# Nanobody substitutions against a cupin domain protein

The target is a cupin domain-containing protein from Actinomycetes.

Target sequence: MTAGSAPEFERVNLSAIPLDPVVAHAGQGTIRATTVVTGAQLAGGCNFIDVAELPPGTTIGAHRHTPAQEEFYLILAGRGLMRREDRTFEVGPGDLIRNPPGGLHGLSNTSDDVLRLFVFELSVGGDG

Starting nanobody, numbered sequentially: QVQLVESGGSLVQPGGSLRLSCAASGRTSSNMLMGWFRQAPGKEREFVAAIRLSDGSTNYADSAKGRFTLSRDNTKNTVYLQMNSLKPDDTAVYYCAAKMSSFGIESPSLVQYWGQGTQVTVSS

All structures and binding effects here come from computation, not measurement.

## CDR3 and the neighbouring CDR2

In round 1, Ser101→Lys with Leu110→Met is predicted to weaken binding greatly. The variant has no reliable pose. In the starting design, Ser101 hydrogen-bonds to target Asp50, and Leu110 rests against target Asp20 and Thr34. Lysine could complement Asp50 but may be too long to fit.

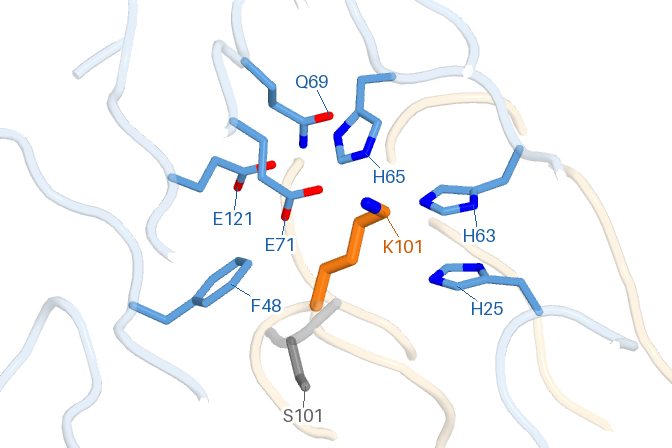
Ser101→Lys near target His25, Phe48 and Glu71, with the old side chain gray, the new one orange and target residues blue. Dashes in these pictures mark polar contacts in a single prediction; a bond that most other predictions lack is treated as absent in the text.

Round 2's Ser57→Ile and Ser101→Gly are likely beneficial for binding, and become part of the parent sequence, the best design so far. In CDR2, Ile57 grazes target Ala26, where serine had no stable contact. Gly101 gives up the hydrogen bond and only brushes target Phe48 and Asp50, so that bond looks dispensable.

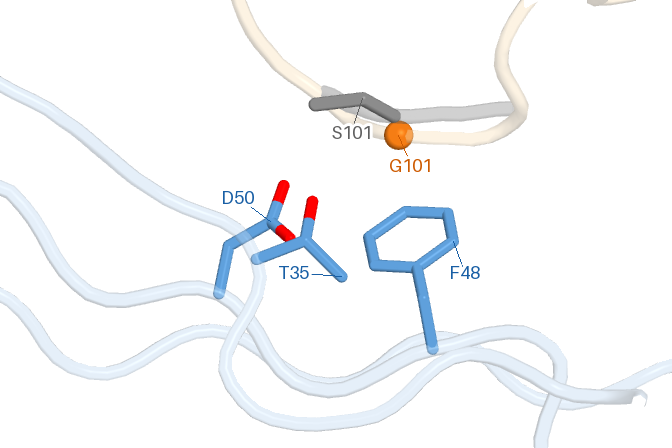
Ser101→Gly beside target Thr35, Phe48 and Asp50.

Compared with the parent sequence, round 3's binder carrying Asn59→Met and Ile105→Tyr shows a large predicted loss of affinity. No dependable pose emerges. Asn59 and Ile105 only skimmed target Val23 and Val22, respectively, so the old contacts don't explain the result.

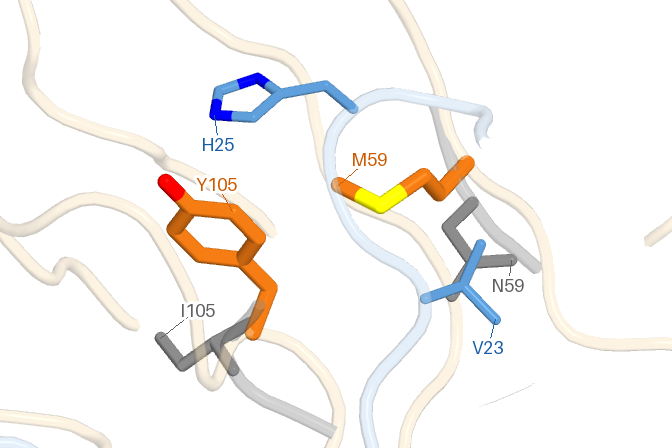
Ile105→Tyr and Asn59→Met with target Val23 and His25.

If Arg52→Thr and Gly101→Ile are applied in round 4, binding is expected to drop sharply. The complex cannot be modelled reliably. Threonine may be too short to replace Arg52 against target His25, while isoleucine adds branched bulk near target Phe48 and Asp50.

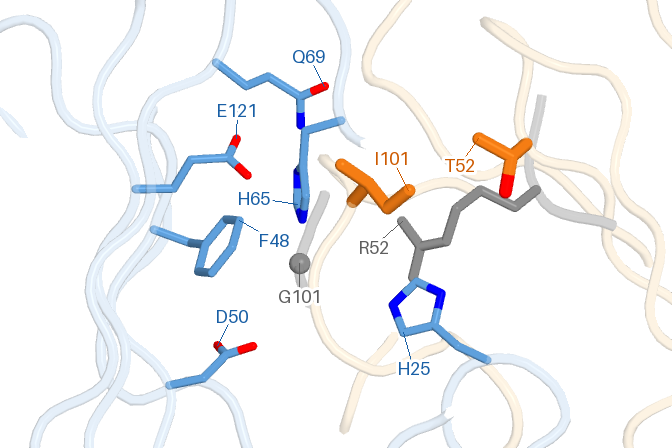
Gly101→Ile and Arg52→Thr with target His25, Phe48 and Asp50.

## The pocket around binder Phe103

In round 5, Met100→Tyr with Phe103→Ile is predicted to weaken binding severely. Its placement is uncertain. Met100 only grazed target Thr35 and Phe48, but Phe103 filled a largely hydrophobic pocket formed by target Ile31, Ala33, Asp50, Ala52, Ile60, Leu117 and Val119. Isoleucine probably cannot fill the same space.

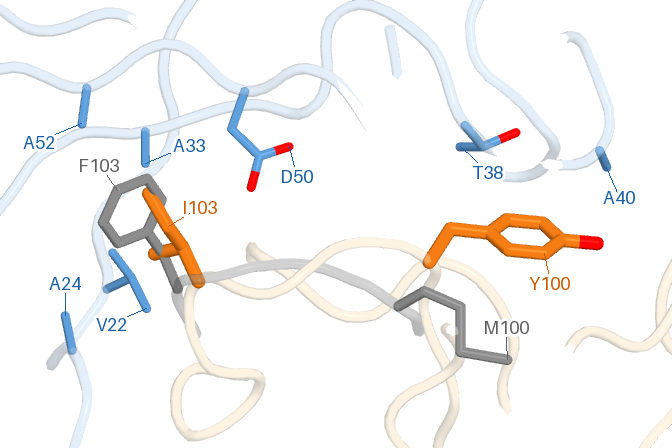
Phe103→Ile and Met100→Tyr with target Ala33, Asp50 and Ala52.

Round 6's Phe103→Ile and Glu106→Asp are likely very detrimental to binding. Again there is no trustworthy pose. Aspartate shortens the side chain that lay against target Val22. Losing the Phe103 ring is common to this round and the previous one, making it the main suspect, though it is never tested alone.

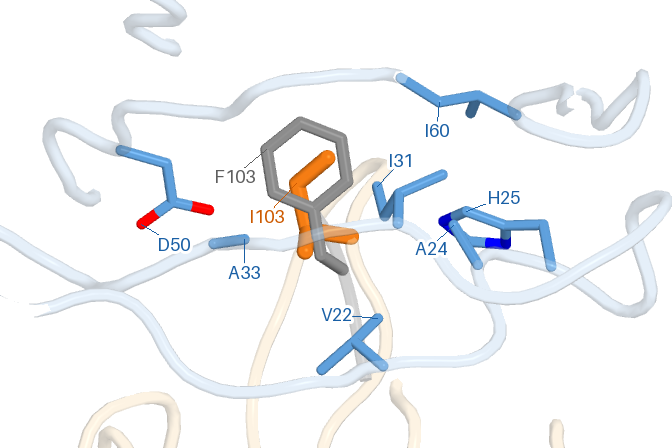
Phe103→Ile among target Ile31, Ala33, Asp50 and Ile60.

## Contacts around the pocket

Round 7's binder carrying Arg52→His and Gln112→Thr shows essentially no change in predicted affinity, so the parent sequence stays. His52 keeps the contact with target His25, which binder Ile57 now also meets. Thr112 retains little of glutamine's packing against target Thr38. Arginine's full positive charge seems unnecessary at position 52.

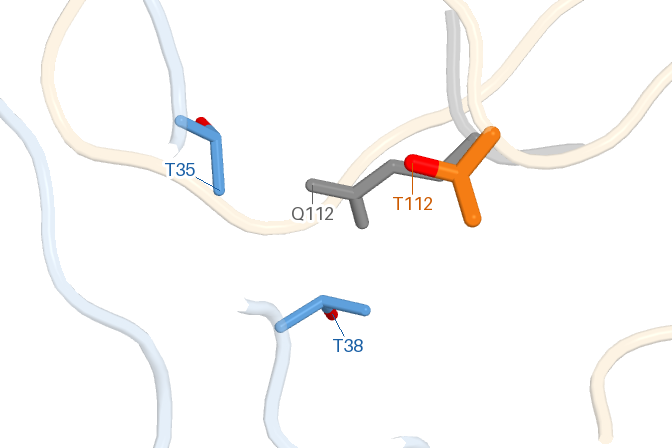
Gln112→Thr beside target Thr35 and Thr38.

With Asp55→Glu and Glu106→Arg in round 8, modelled binding falls steeply. No pose is convincing. Asp55 only brushed target His63, and its replacement keeps the charge. Reversing the charge at position 106, beside target Val22, is the more drastic substitution, but the two effects cannot be separated.

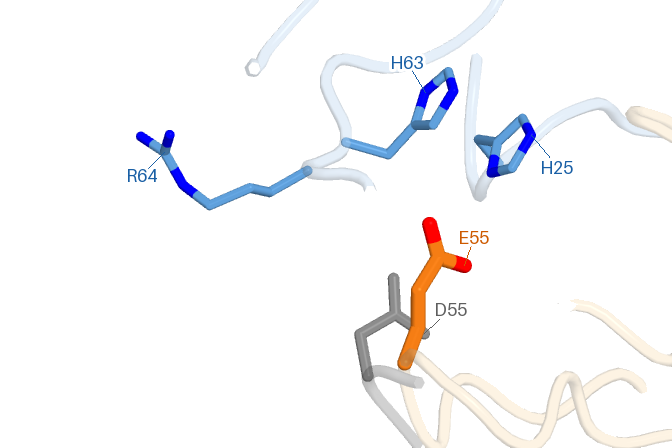
Asp55→Glu near target His25, His63 and Arg64.

In round 9, Ser29→Thr with Met100→Phe is predicted to weaken binding greatly. The pose is again unresolved. Ser29, in CDR1, had only marginal contact with target Gln69. As in round 5, a rigid ring replaces the flexible Met100, which may not suit the space near target Thr35 and Phe48.

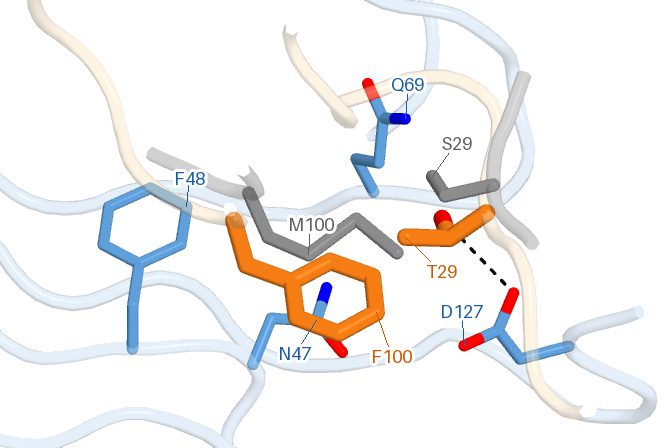
Met100→Phe and Ser29→Thr with target Asn47, Phe48 and Gln69.

Round 10's Gly101→Ile and Gln112→Asp are likely detrimental to binding. Asp112 keeps contact with target Thr38 and hydrogen-bonds to the target's Gly39 backbone, while Ile101 brushes several residues, including target His25 and Glu71.

The binder shifts, gaining a salt bridge from its Lys99 to target Asp50, among other contacts. However, binder Arg52 leaves target His25, and binder Ser102 loses its hydrogen bonds to target Asp50 and Glu71. Bulk at position 101 plausibly displaces the loop, at a cost the new contacts don't repay.

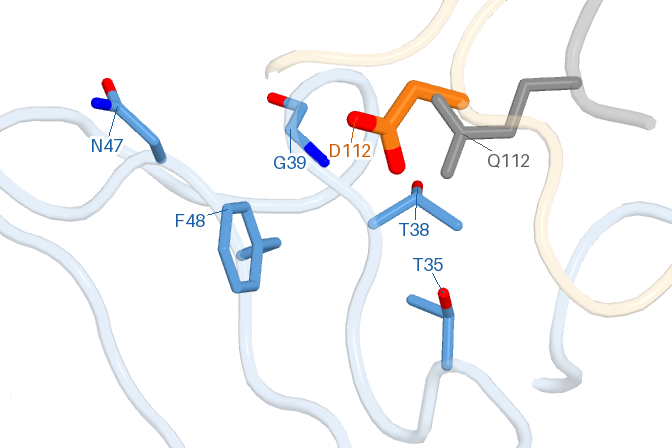
Gln112→Asp near target Thr35, Thr38 and Gly39.

## Polar contacts of CDR3

Round 11's binder carrying Ile105→Glu and Ser109→Ala shows a large loss of predicted affinity. It cannot be placed with confidence. Alanine removes the hydroxyl that bonded to target Asp20, and glutamate puts a charge where Ile105 grazed the hydrophobic target Val22. Either could be costly.

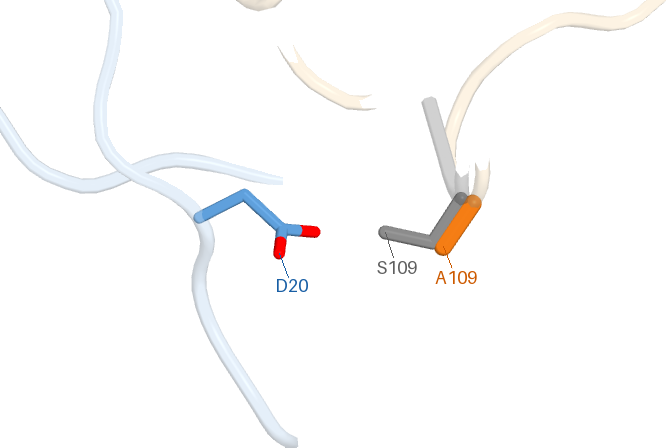
Ser109→Ala beside target Asp20, with the variant overlaid on the earlier design's pose.

If Ser29→Thr and Ser102→Gly are applied in round 12, binding is expected to go down. Thr29 has no lasting target contact. Ser102 made backbone hydrogen bonds with target His25 and Asp50, bonded to Glu71 and lay against Phe48. Glycine keeps only faint contacts, and binder Phe103 loses target Ile31, suggesting that the serine helps seat the ring.

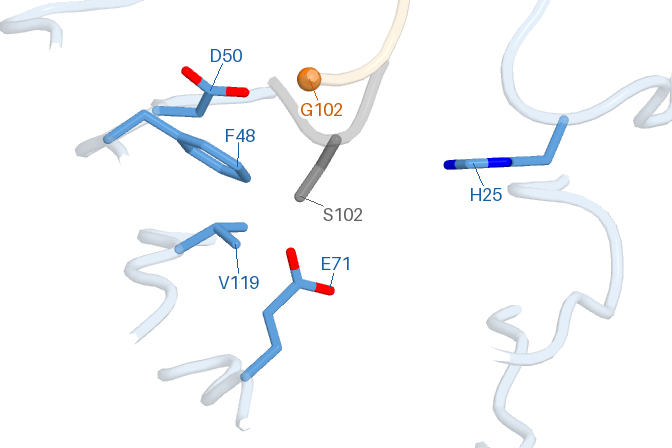
Ser102→Gly among target His25, Phe48, Asp50 and Glu71.

## CDR2, CDR1 and the target's Asp20 strand

In round 13, Arg52→Phe with Asp55→Ser is predicted to improve binding, and both join the parent sequence. Phe52 still lies against target His25, plausibly a good partner for a ring. Ser55 grazes target Arg64 instead of His63. Elsewhere, binder Ile57 meets target His25, Asn59 meets target Val23, and Glu106 hydrogen-bonds to that valine's backbone. The benefit may come from this closer overall fit.

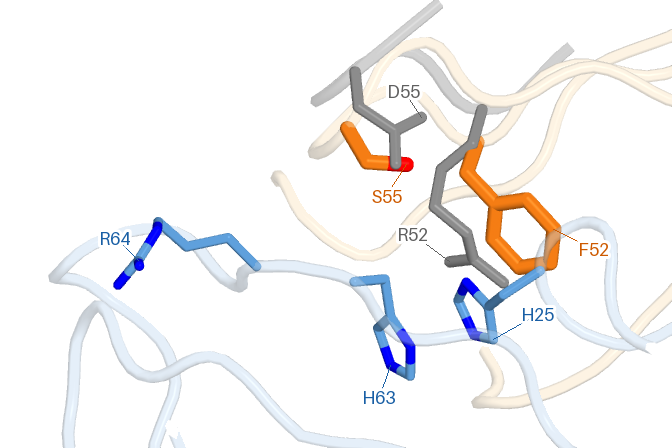
Arg52→Phe and Asp55→Ser with target His25, His63 and Arg64.

Round 14's Asn31→Ser and Ser109→Arg are likely beneficial for binding, and both are carried forward. In CDR1, Ser31 keeps asparagine's hydrogen bonds to target Gln69 and Glu121 and adds one to Asn47. Arg109 replaces a hydrogen bond to target Asp20 with a salt bridge and packing. Both changes suit their polar surroundings, so neither takes sole credit.

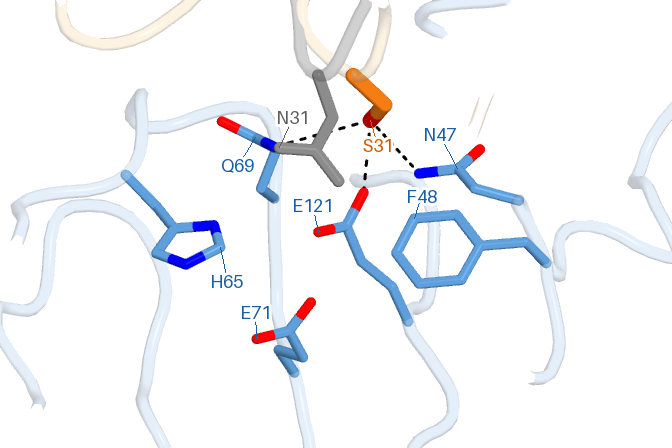
Asn31→Ser among target Asn47, Gln69 and Glu121.

Against this parent sequence, round 15's binder carrying Ser30→Asn and Glu106→Leu shows a large predicted loss of affinity. Asn30 trades serine's hydrogen bond to target Thr66 for glancing contacts with Thr66, Ala68 and Gln69. Leu106, although hydrophobic, fails to hold the contact with target Val22. Binder Phe103 also loses target Leu117, hinting that the disturbance reaches the pocket.

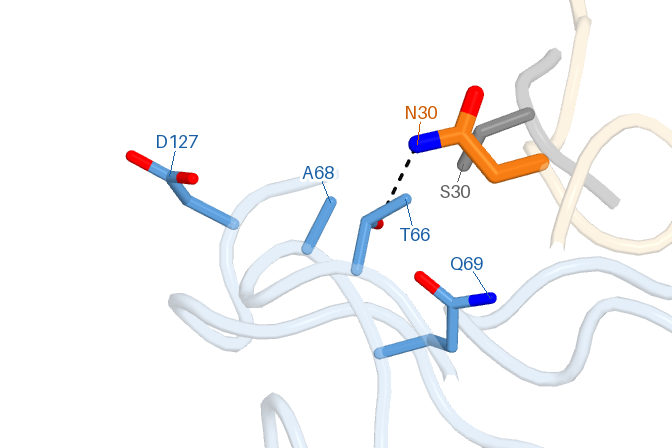
Ser30→Asn near target Thr66, Ala68 and Gln69.

With Phe52→Ser and Ser107→Lys in round 16, modelled binding goes down. Ser52 no longer reaches target His25. Lys107 lies against target Asp20 and Pro21, but loses serine's hydrogen bond to Asp20 and forms no salt bridge. Binder Ser31 gains packing with target Asn47, while binder Asn59, Phe103 and Arg109 lose packing with target Val23, Leu117 and Asp20, respectively. A nearby opposite charge does not guarantee an ion pair.

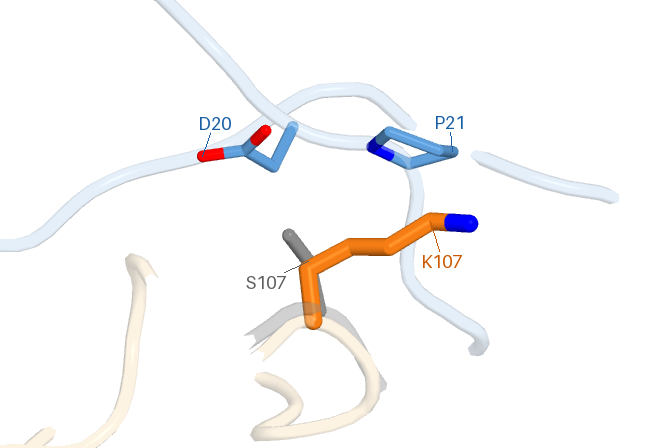
Ser107→Lys beside target Asp20 and Pro21.

In round 17, Ser31→Asn with Ile57→Thr is predicted to weaken binding. Asn31 touches target Phe48 and still bonds to Glu121, but loses the bonds to Asn47 and Gln69. The smaller Thr57 keeps target His25 and Ala26 but loses His63, and binder Phe103 slips from target Ala24 and Leu117. This is consistent with both earlier substitutions being useful.

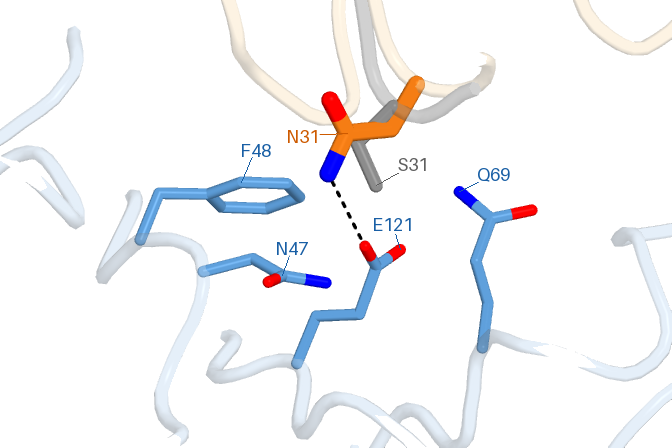
Ser31→Asn among target Asn47, Phe48, Gln69 and Glu121.

Round 18's Ser102→Trp and Leu110→Lys are likely very detrimental to binding. No reliable pose remains. Tryptophan probably overfills serine's polar niche by target His25, Asp50 and Glu71, while lysine may not reproduce leucine's fit against target Asp20 and Thr34.

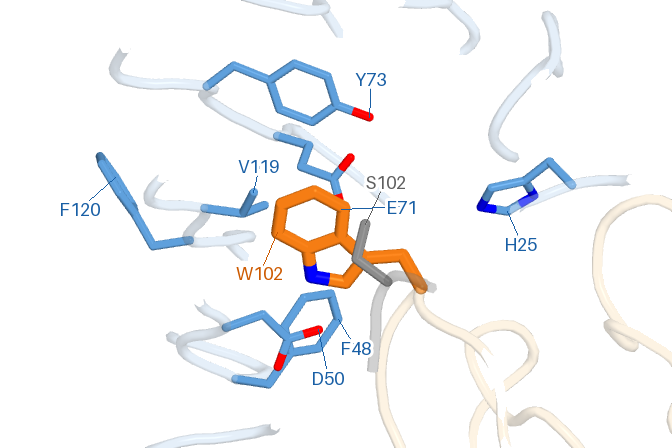
Ser102→Trp near target His25, Asp50 and Glu71, with the variant overlaid on the earlier design's pose.

## What the target wants from a binder

The best design comes from round 14 and carries Asn31→Ser, Arg52→Phe, Asp55→Ser, Ser57→Ile, Ser101→Gly and Ser109→Arg. It is predicted to bind far better than the starting nanobody, with a confidently modelled interface.

Final sequence: QVQLVESGGSLVQPGGSLRLSCAASGRTSSSMLMGWFRQAPGKEREFVAAIFLSSGITNYADSAKGRFTLSRDNTKNTVYLQMNSLKPDDTAVYYCAAKMGSFGIESPRLVQYWGQGTQVTVSS

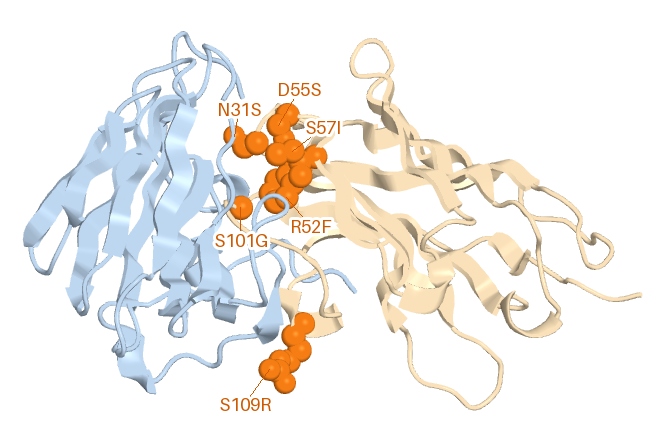
The final complex, with the target pale blue, the binder pale orange and side chains that differ from the start as orange spheres.

Substitutions always come in pairs here, so preferences at single positions are inferences. At the core, the predictions favor binder Phe103 in the hydrophobic pocket, Ser102 bonding to target His25, Asp50 and Glu71, and a minimal residue at 101. In CDR2, they favor a ring at 52 and hydrophobic Ile57 against target His25.

Around that core, they favor small hydrogen-bonding serines: Ser30 for target Thr66, Ser31 for target Asn47, Gln69 and Glu121, and Ser107 for target Asp20. Binder Arg109 and Leu110 also engage that aspartate, and Lys99 bonds to target Thr35.

The predictions argue against bulk at binder positions 101 and 102, aromatics at 100, and small residues at 52. They also disfavor replacing Phe103, Ile105 or Glu106, since every variant that does so fares far worse, even though Ile105 makes little direct contact.